# Mutating a minibinder against a HicB family protein

Our target is a bacterial HicB family protein: MKEYKGYTATIEVADDVLHGEIIGIRDVVTFEADSIPELQRAFEDSVDDYLEFCASEGVKPGKSFSGQFIIRTTPDLHRRVHSAAATAGESVNAWVAQILERETVK

We start from this minibinder: SPFFKQTTFTLPDGSRATVSLFVLDDNDKPLPRDSLNVDYDPKTKEFIIAVGKDADAKDEKSPRARIALKPGEVLTVDITDEDGQTYRFRLRVR

Co-folded model of the target and the binder:
């Protein structure tokens, strides 16, 4: 799905219908459509409804992503990541972040 | 904090209705994602909100509320599940 107002969504096909769900927030925002263009429109409408309803109720909307998350890994991989970052002259955080940026670019 | 859920229905006349709801009060027991089911009864023109483990809006035994709302109206509804826990919802239909 194309990002809209800082939200992203996943797509699933079930019962011959496209289902979308906003990810990265506690709230459940789902939408349906028969085609990808219609699903993108339903997504954008769902975001607008969510934000409007939150505002009318005086509730702070959930934000999809803070930019922070925890990765749990093996001690050996942790050691190898630490060594690779040090060799590159970078912090572990910066080294991992640039790799994640590269691997997630469309 | 509120839990928000939104469901869209295609009505018998081909138009669409969207039901949006917040869980205003879960009594500090967060409602699982699969514990809300929303459906529409075209004969009575009511939305059905079913709550609970394995909630099914089509199953008359599932704890539920039946709500007739005009587009743009907002309503507060309480539903008590089979375990005696009450959930308060704020709903809107568009």
């Amino acid at each position: 799905m194309k990002e809209y107002k800082g939200y992203t969504a996943t797509i699933e096909v079930a019962d011959d219908v496209l289902h979308g769900e906003i990810i990265g927030i506690r709230d459940v925002v789902t939408f349906e459509a028969d085609s990808i263009p219609e699903l993108q429109r339903a997504f954008e409408d769902s975001v607008d409804d969510y934000l409007e309803f939150c505002a009318s109720e005086g509730v702070k909307p959930g934000k999809s992503f803070s930019g922070q998350f925890i990765i749990r890994t093996t001690p050996d991989l942790h050691r190898r990541v630490h060594s690779a970052a040090a060799t590159a002259g970078e912090s572990v955080n910066a080294w991992v972040a640039q790799i994640l940026e590269r691997e997630t670019v469309k | 904090s509120p839990f928000f859920k939104q469901t869209t229905f295609t009505l018998p006349d081909g138009s669409r209705a969207t039901v949006s709801l917040f869980v205003l009060d879960d009594n500090d027991k967060p409602l699982p994602r699969d514990s809300l089911n929303v459906d529409y009864d075209p004969k009575t023109k009511e939305f059905i909100i079913a709550v609970g483990k394995d909630a099914d809006a089509k199953d008359e035994k599932s704890p539920r509320a039946r709500i007739a709302l005009k587009p743009g109206e907002v309503l507060t509804v309480d539903i008590t599940d089979e375990d005696g826990q009450t959930y308060r919802f704020r709903l809107r239909v568009r």

Every structure here is a computed model, and every effect on binding is an estimate that no experiment has tested.

## Round 1: R16D

The binder with R16D is predicted to roughly match the parent, our starting design. R16, on its second strand, only grazes target E32 and D34, and the aspartate cannot be placed reliably. Such marginal contact may explain why reversing the charge matters so little. We keep R16.

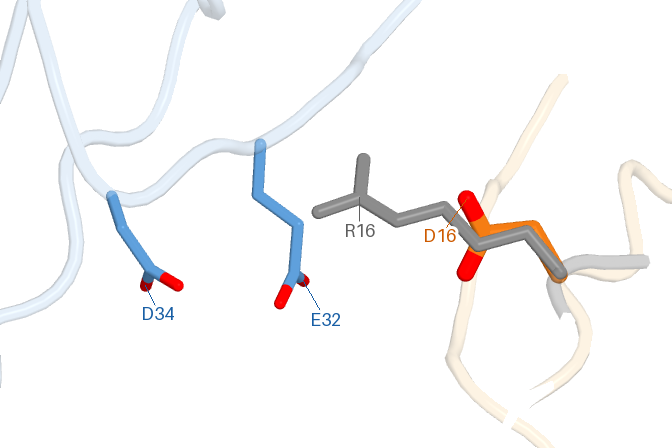
R16D near target E32 and D34, with the old side chain gray, the new one orange and target residues blue. Throughout, dashed lines are the polar contacts of just the one model drawn; the text follows the consensus of the predictions, so the two can differ.

## Round 2: F4I

Under F4I, predicted binding is greatly improved. On the first strand, isoleucine keeps phenylalanine's backbone pairing with target V28 and its packing against D27, Y50 and F53, losing V29. Nearby, binder Q6 gains hydrogen bonds to the backbone of target S46 and Y50, though binder K5 loses its pairing with V28. Perhaps the smaller side chain lets the strand settle differently. This becomes the parent.

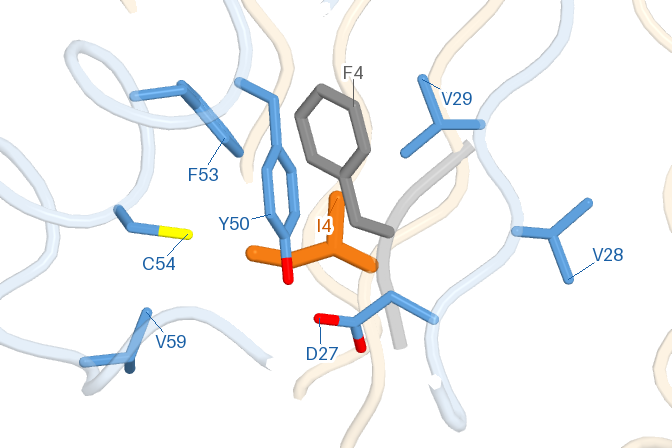
F4I among target D27, V28, V29, Y50 and F53.

## Round 3: I4H

The first-strand mutation I4H greatly weakens modelled binding. Histidine reaches the same target residues as isoleucine, so the contacts alone don't tell us why. A polar ring plausibly suits the greasy surface of target Y50 and F53 poorly. I4 stays.

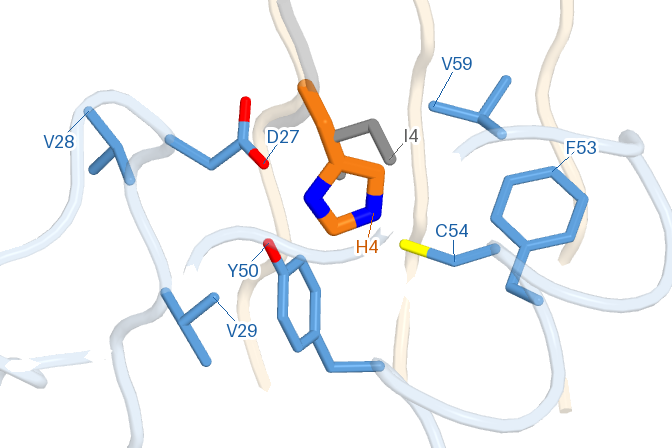
I4H beside target D27, Y50 and F53.

## Round 4: P2M/L21S/R94H

If we make P2M/L21S/R94H, the binder is expected to bind worse. In the opening loop, M2 adds contact with target V59, while second-strand position 21 still just brushes target F53. At the tail, H94 trades arginine's salt bridges with target D49 and E52 for a hydrogen bond to D49 and contact with D45. The lost charge is a suspect, but we cannot separate the mutations, and we keep none.

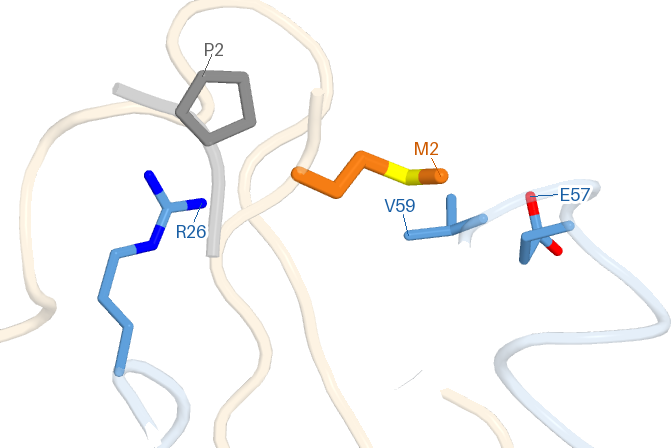
P2M with target R26, E57 and V59.

## Round 5: K5R

The binder with K5R is computed to be about level with the parent. Both long, positive side chains lie against target V28 from the first strand, apparently doing the same job. The parent stands.

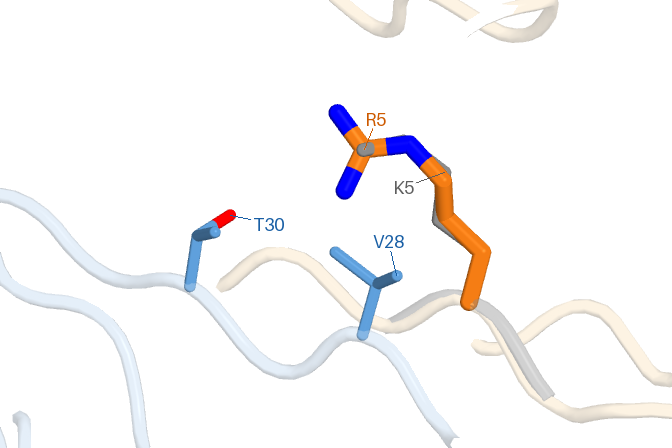
K5R beside target V28 and T30.

## Round 6: R94K

Under R94K, predicted binding is essentially preserved. Lysine maintains the terminal residue's salt bridges with target D49 and E52, suggesting that either positive group satisfies this acidic stretch of helix. We stay with R94.

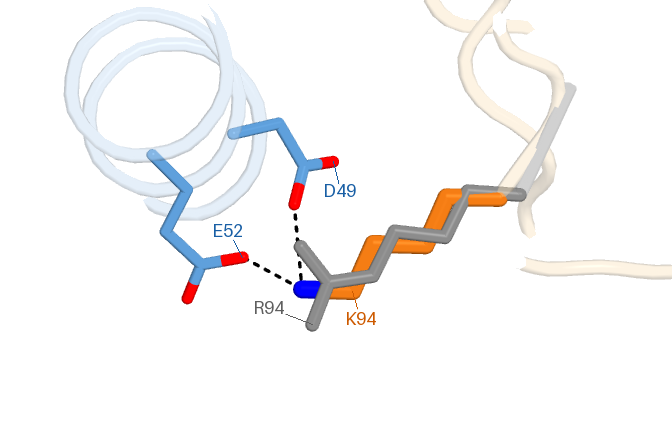
R94K with target D49 and E52.

## Round 7: F9M

The first-strand mutation F9M leaves modelled binding much as it is. Either residue only skims target E32. Binder T8 loses its backbone pairing with E32 while binder T10 gains a hydrogen bond there, possibly an even trade. We don't carry it forward.

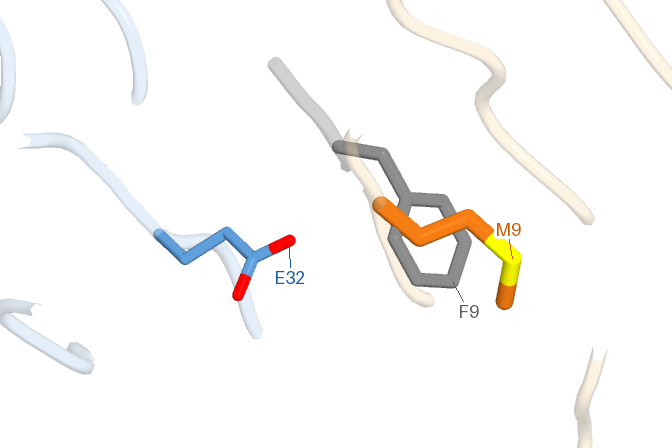
F9M next to target E32.

## Round 8: R92V

If we make R92V, the binder is predicted to bind worse. On the seventh strand, valine still rests against target F53 but cannot supply arginine's hydrogen bond to the backbone of target D49. Binder R94 also loses its salt bridge to D49. Hydrophobic contact alone seems insufficient here, and R92 stays.

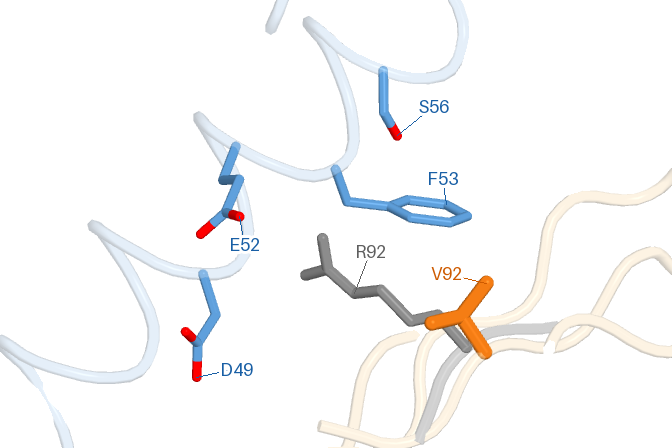
R92V with target D49, E52, F53 and S56.

## Round 9: I4L

The binder with I4L is predicted to underperform the parent by a wide margin. Leucine keeps isoleucine's contacts, including target Y50 and F53, although binder R16 slips away from target R41. These isomers are similarly hydrophobic, so I suspect shape: isoleucine branches next to the backbone, which generally favors a strand. We keep I4.

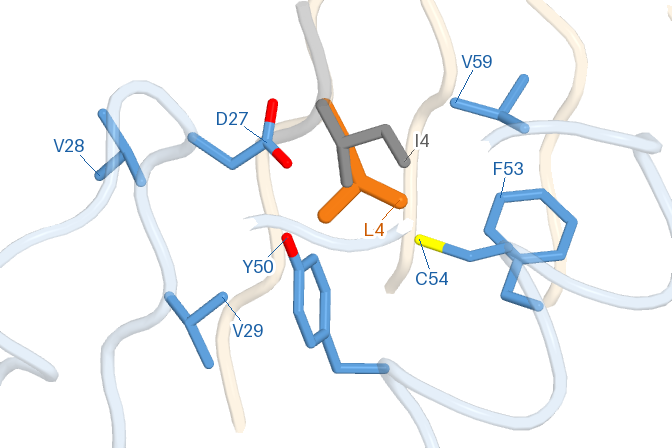
I4L among target D27, V28, Y50 and F53.

## Round 10: V74L

Under V74L, computed binding is about the same. Valine, on the sixth strand, scarcely reaches target E57, and leucine adds only a glancing touch on F53. The position looks too peripheral for the extra carbon to matter. The parent is unchanged.

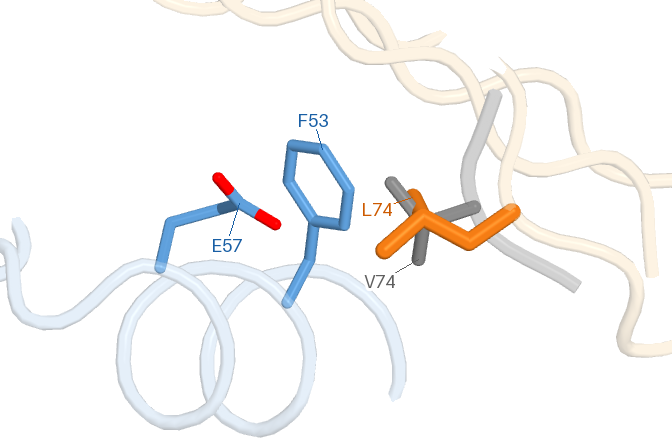
V74L near target F53 and E57.

## Round 11: L21M/R92P/R94L

The combined mutation L21M/R92P/R94L sharply weakens predicted binding. Position 21 stays marginal, but P92 and L94 hold no lasting contact where the arginines engage target D49, E52 and F53. Proline may also distort the last strand. This fits a need for positive charge opposite the acidic helix, although no single mutation is isolated. We discard the set.

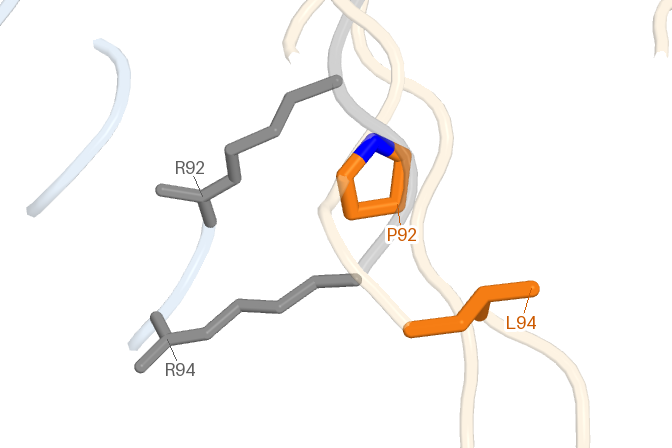
R92P and R94L, with the old binder laid onto the new pose and no target residue close enough to draw.

## Round 12: D26G

If we make D26G, the binder is expected to bind better. This loop aspartate pairs with target R26 in the starting design, but has no stable partner in the parent, and glycine finds none either. Elsewhere, binder R90 gains a salt bridge with target E52, while some packing against target V28 and V59 disappears. The benefit may be indirect, through a more flexible loop. This is our new parent.

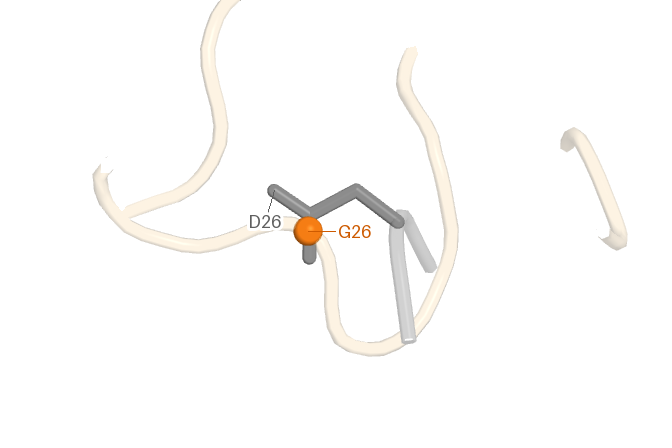
D26G, with the old binder overlaid on the new pose and no target residue within drawing range.

## Round 13: I4L

The binder with I4L, now alongside G26, is predicted to underperform the parent. This time leucine loses contact with target F53, and binder Q6 gives up a hydrogen bond to target S46 and its packing against D49. The preference for isoleucine holds in both backgrounds, and I4 stays.

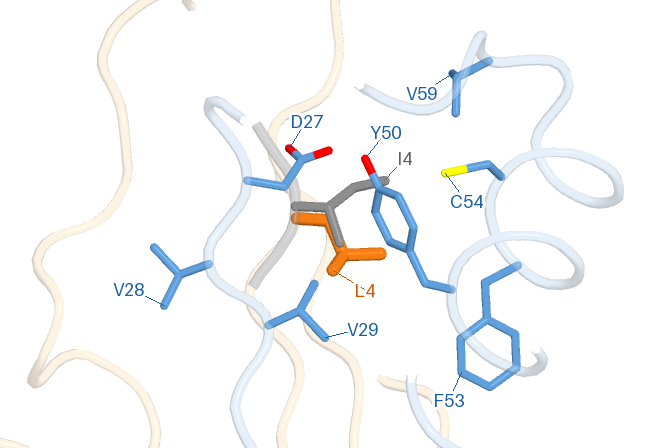
I4L with target D27, V28, Y50 and F53.

## Round 14: Q6F

Under Q6F, modelled binding is severely impaired. Look at what this first-strand glutamine does: its backbone pairs with target V28 and T30, while it hydrogen-bonds to S46 and Y50 on the target helix and nestles against V29 and D49. Phenylalanine, whose side chain cannot make those bonds, merely grazes T30. We keep Q6.

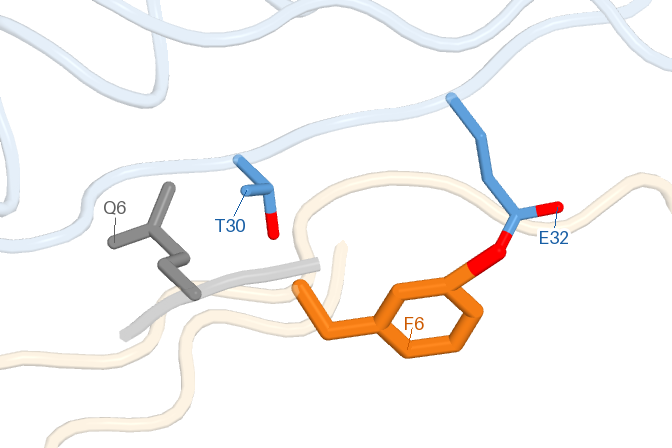
Q6F near target T30 and E32, with the old binder laid onto the new pose.

## Round 15: Q6Y

The aromatic mutation Q6Y greatly weakens predicted binding. Tyrosine has no reliable placement, so we cannot read its contacts. Taken with phenylalanine, it suggests that a bulky ring, even one bearing a hydroxyl, cannot replace the slim amide between the target's strand and helix. Q6 remains.

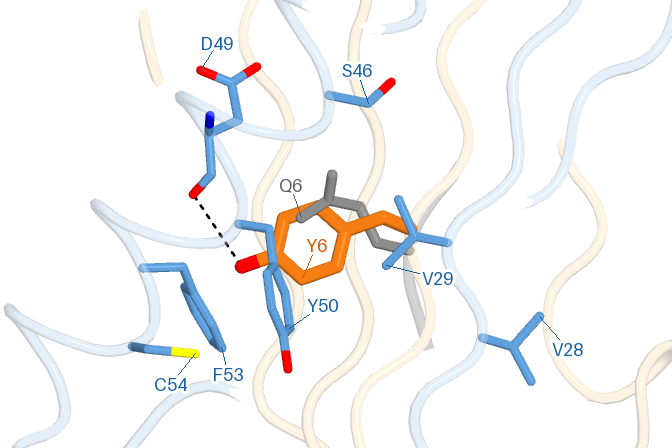
Q6Y with target V28, V29, S46, D49 and Y50.

## Round 16: P2A

If we make P2A, the binder is expected to bind far worse. Alanine retains the backbone hydrogen bond to target R26 but loses proline's contact with target V59, and binder S1 lets go of R26. Proline's rigid ring may both supply packing and steady the opening loop. We retain it.

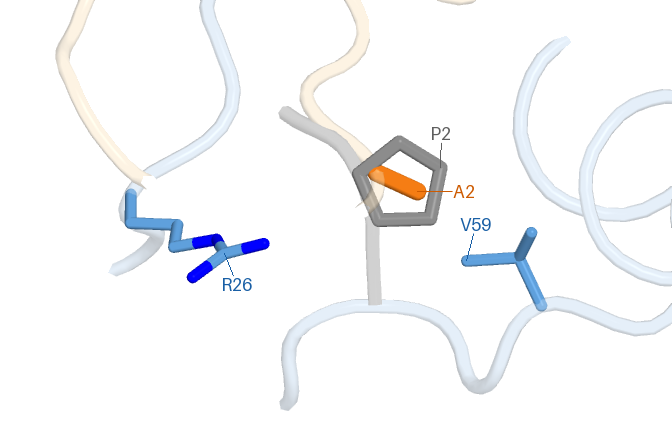
P2A with target R26 and V59.

## Round 17: R88Y

The binder with R88Y is predicted to fall far behind the parent. On the seventh strand, arginine forms a salt bridge with target E57, which neutral tyrosine hardly reaches. Binder P2 also loses target V59. Charge pairing appears to matter at this end of the helix too, and R88 stays.

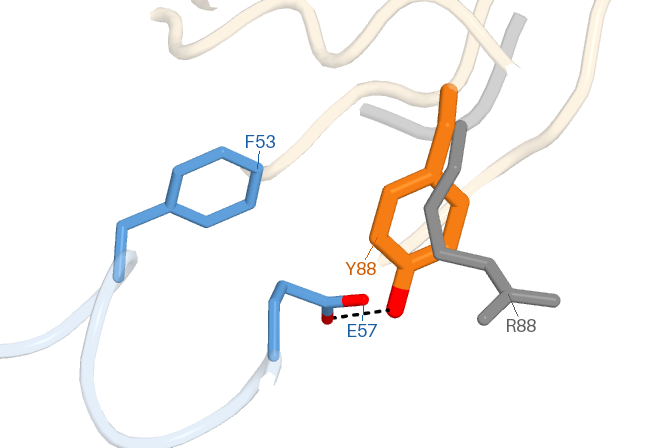
R88Y near target F53 and E57.

## Round 18: K5R/F9I/N27S

Under K5R/F9I/N27S, predicted binding is improved. Where K5 only brushes target V28, R5 leans on it and hydrogen-bonds to target T30. I9 keeps phenylalanine's contact with target E32, and binder T10 gains a hydrogen bond to E32's backbone. Loop position 27 has no steady partner before or after. The first strand may be better secured, but K5R alone makes little difference in round 5, so the credit belongs to the set. It becomes the parent.

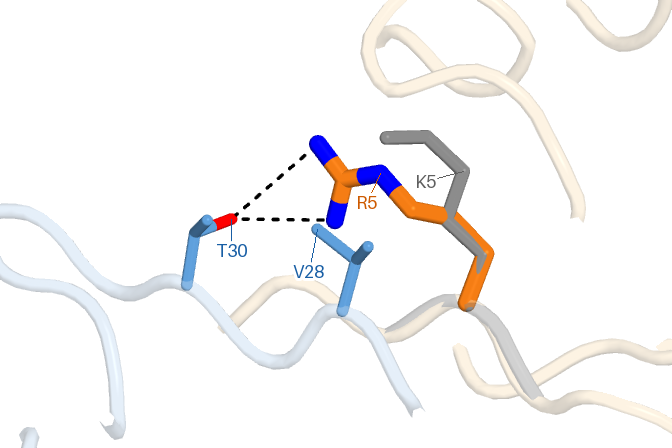
K5R alongside target V28 and T30.

## Round 19: V23L

The second-strand mutation V23L leaves computed binding about where it is. Neither side chain keeps contact with the target. Binder R90 leaves target E52 and replaces binder R88 at target E57, a reshuffle with no evident net gain. We keep the parent.

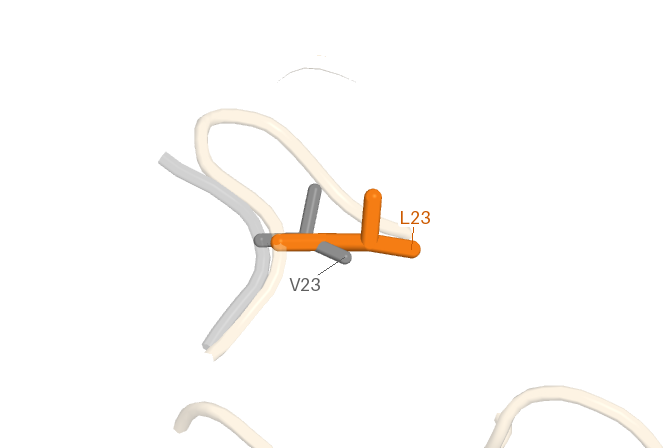
V23L, with no target residue near enough to show.

## What this target wants

Our best design comes from round 18, carries F4I/K5R/F9I/D26G/N27S, and is predicted to bind far better than the start: SPFIRQTTITLPDGSRATVSLFVLDGSDKPLPRDSLNVDYDPKTKEFIIAVGKDADAKDEKSPRARIALKPGEVLTVDITDEDGQTYRFRLRVR

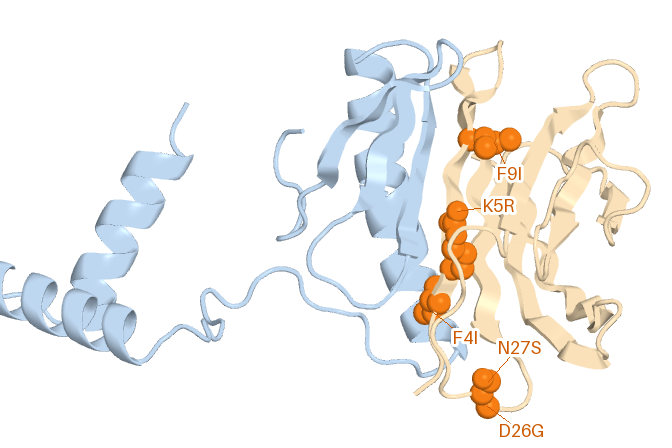
The final complex, with the target pale blue, the binder pale orange and side chains that differ from the start as orange spheres.

So what do the predictions favor? First, a binder strand that pairs with the target's strand from V28 to E32. Binder position 4 does best with isoleucine against target Y50 and F53, ahead of phenylalanine, histidine and even leucine. Position 6 favors glutamine, which links the target's strand to its helix. Just ahead of them, binder P2 covers target V59.

Second, they favor positive side chains along the acidic helix. Binder R88, R90, R92 and R94 meet target E57, E52, D49 and D45, with lysine an acceptable substitute at 94, while binder S20 and F22 sit against target F53. Away from direct contact, glycine is preferred to aspartate at binder position 26.

For predicted affinity, then, avoid aromatic rings at position 6, trimming P2 to alanine, and stripping positive charge from the binder's last strand and tail.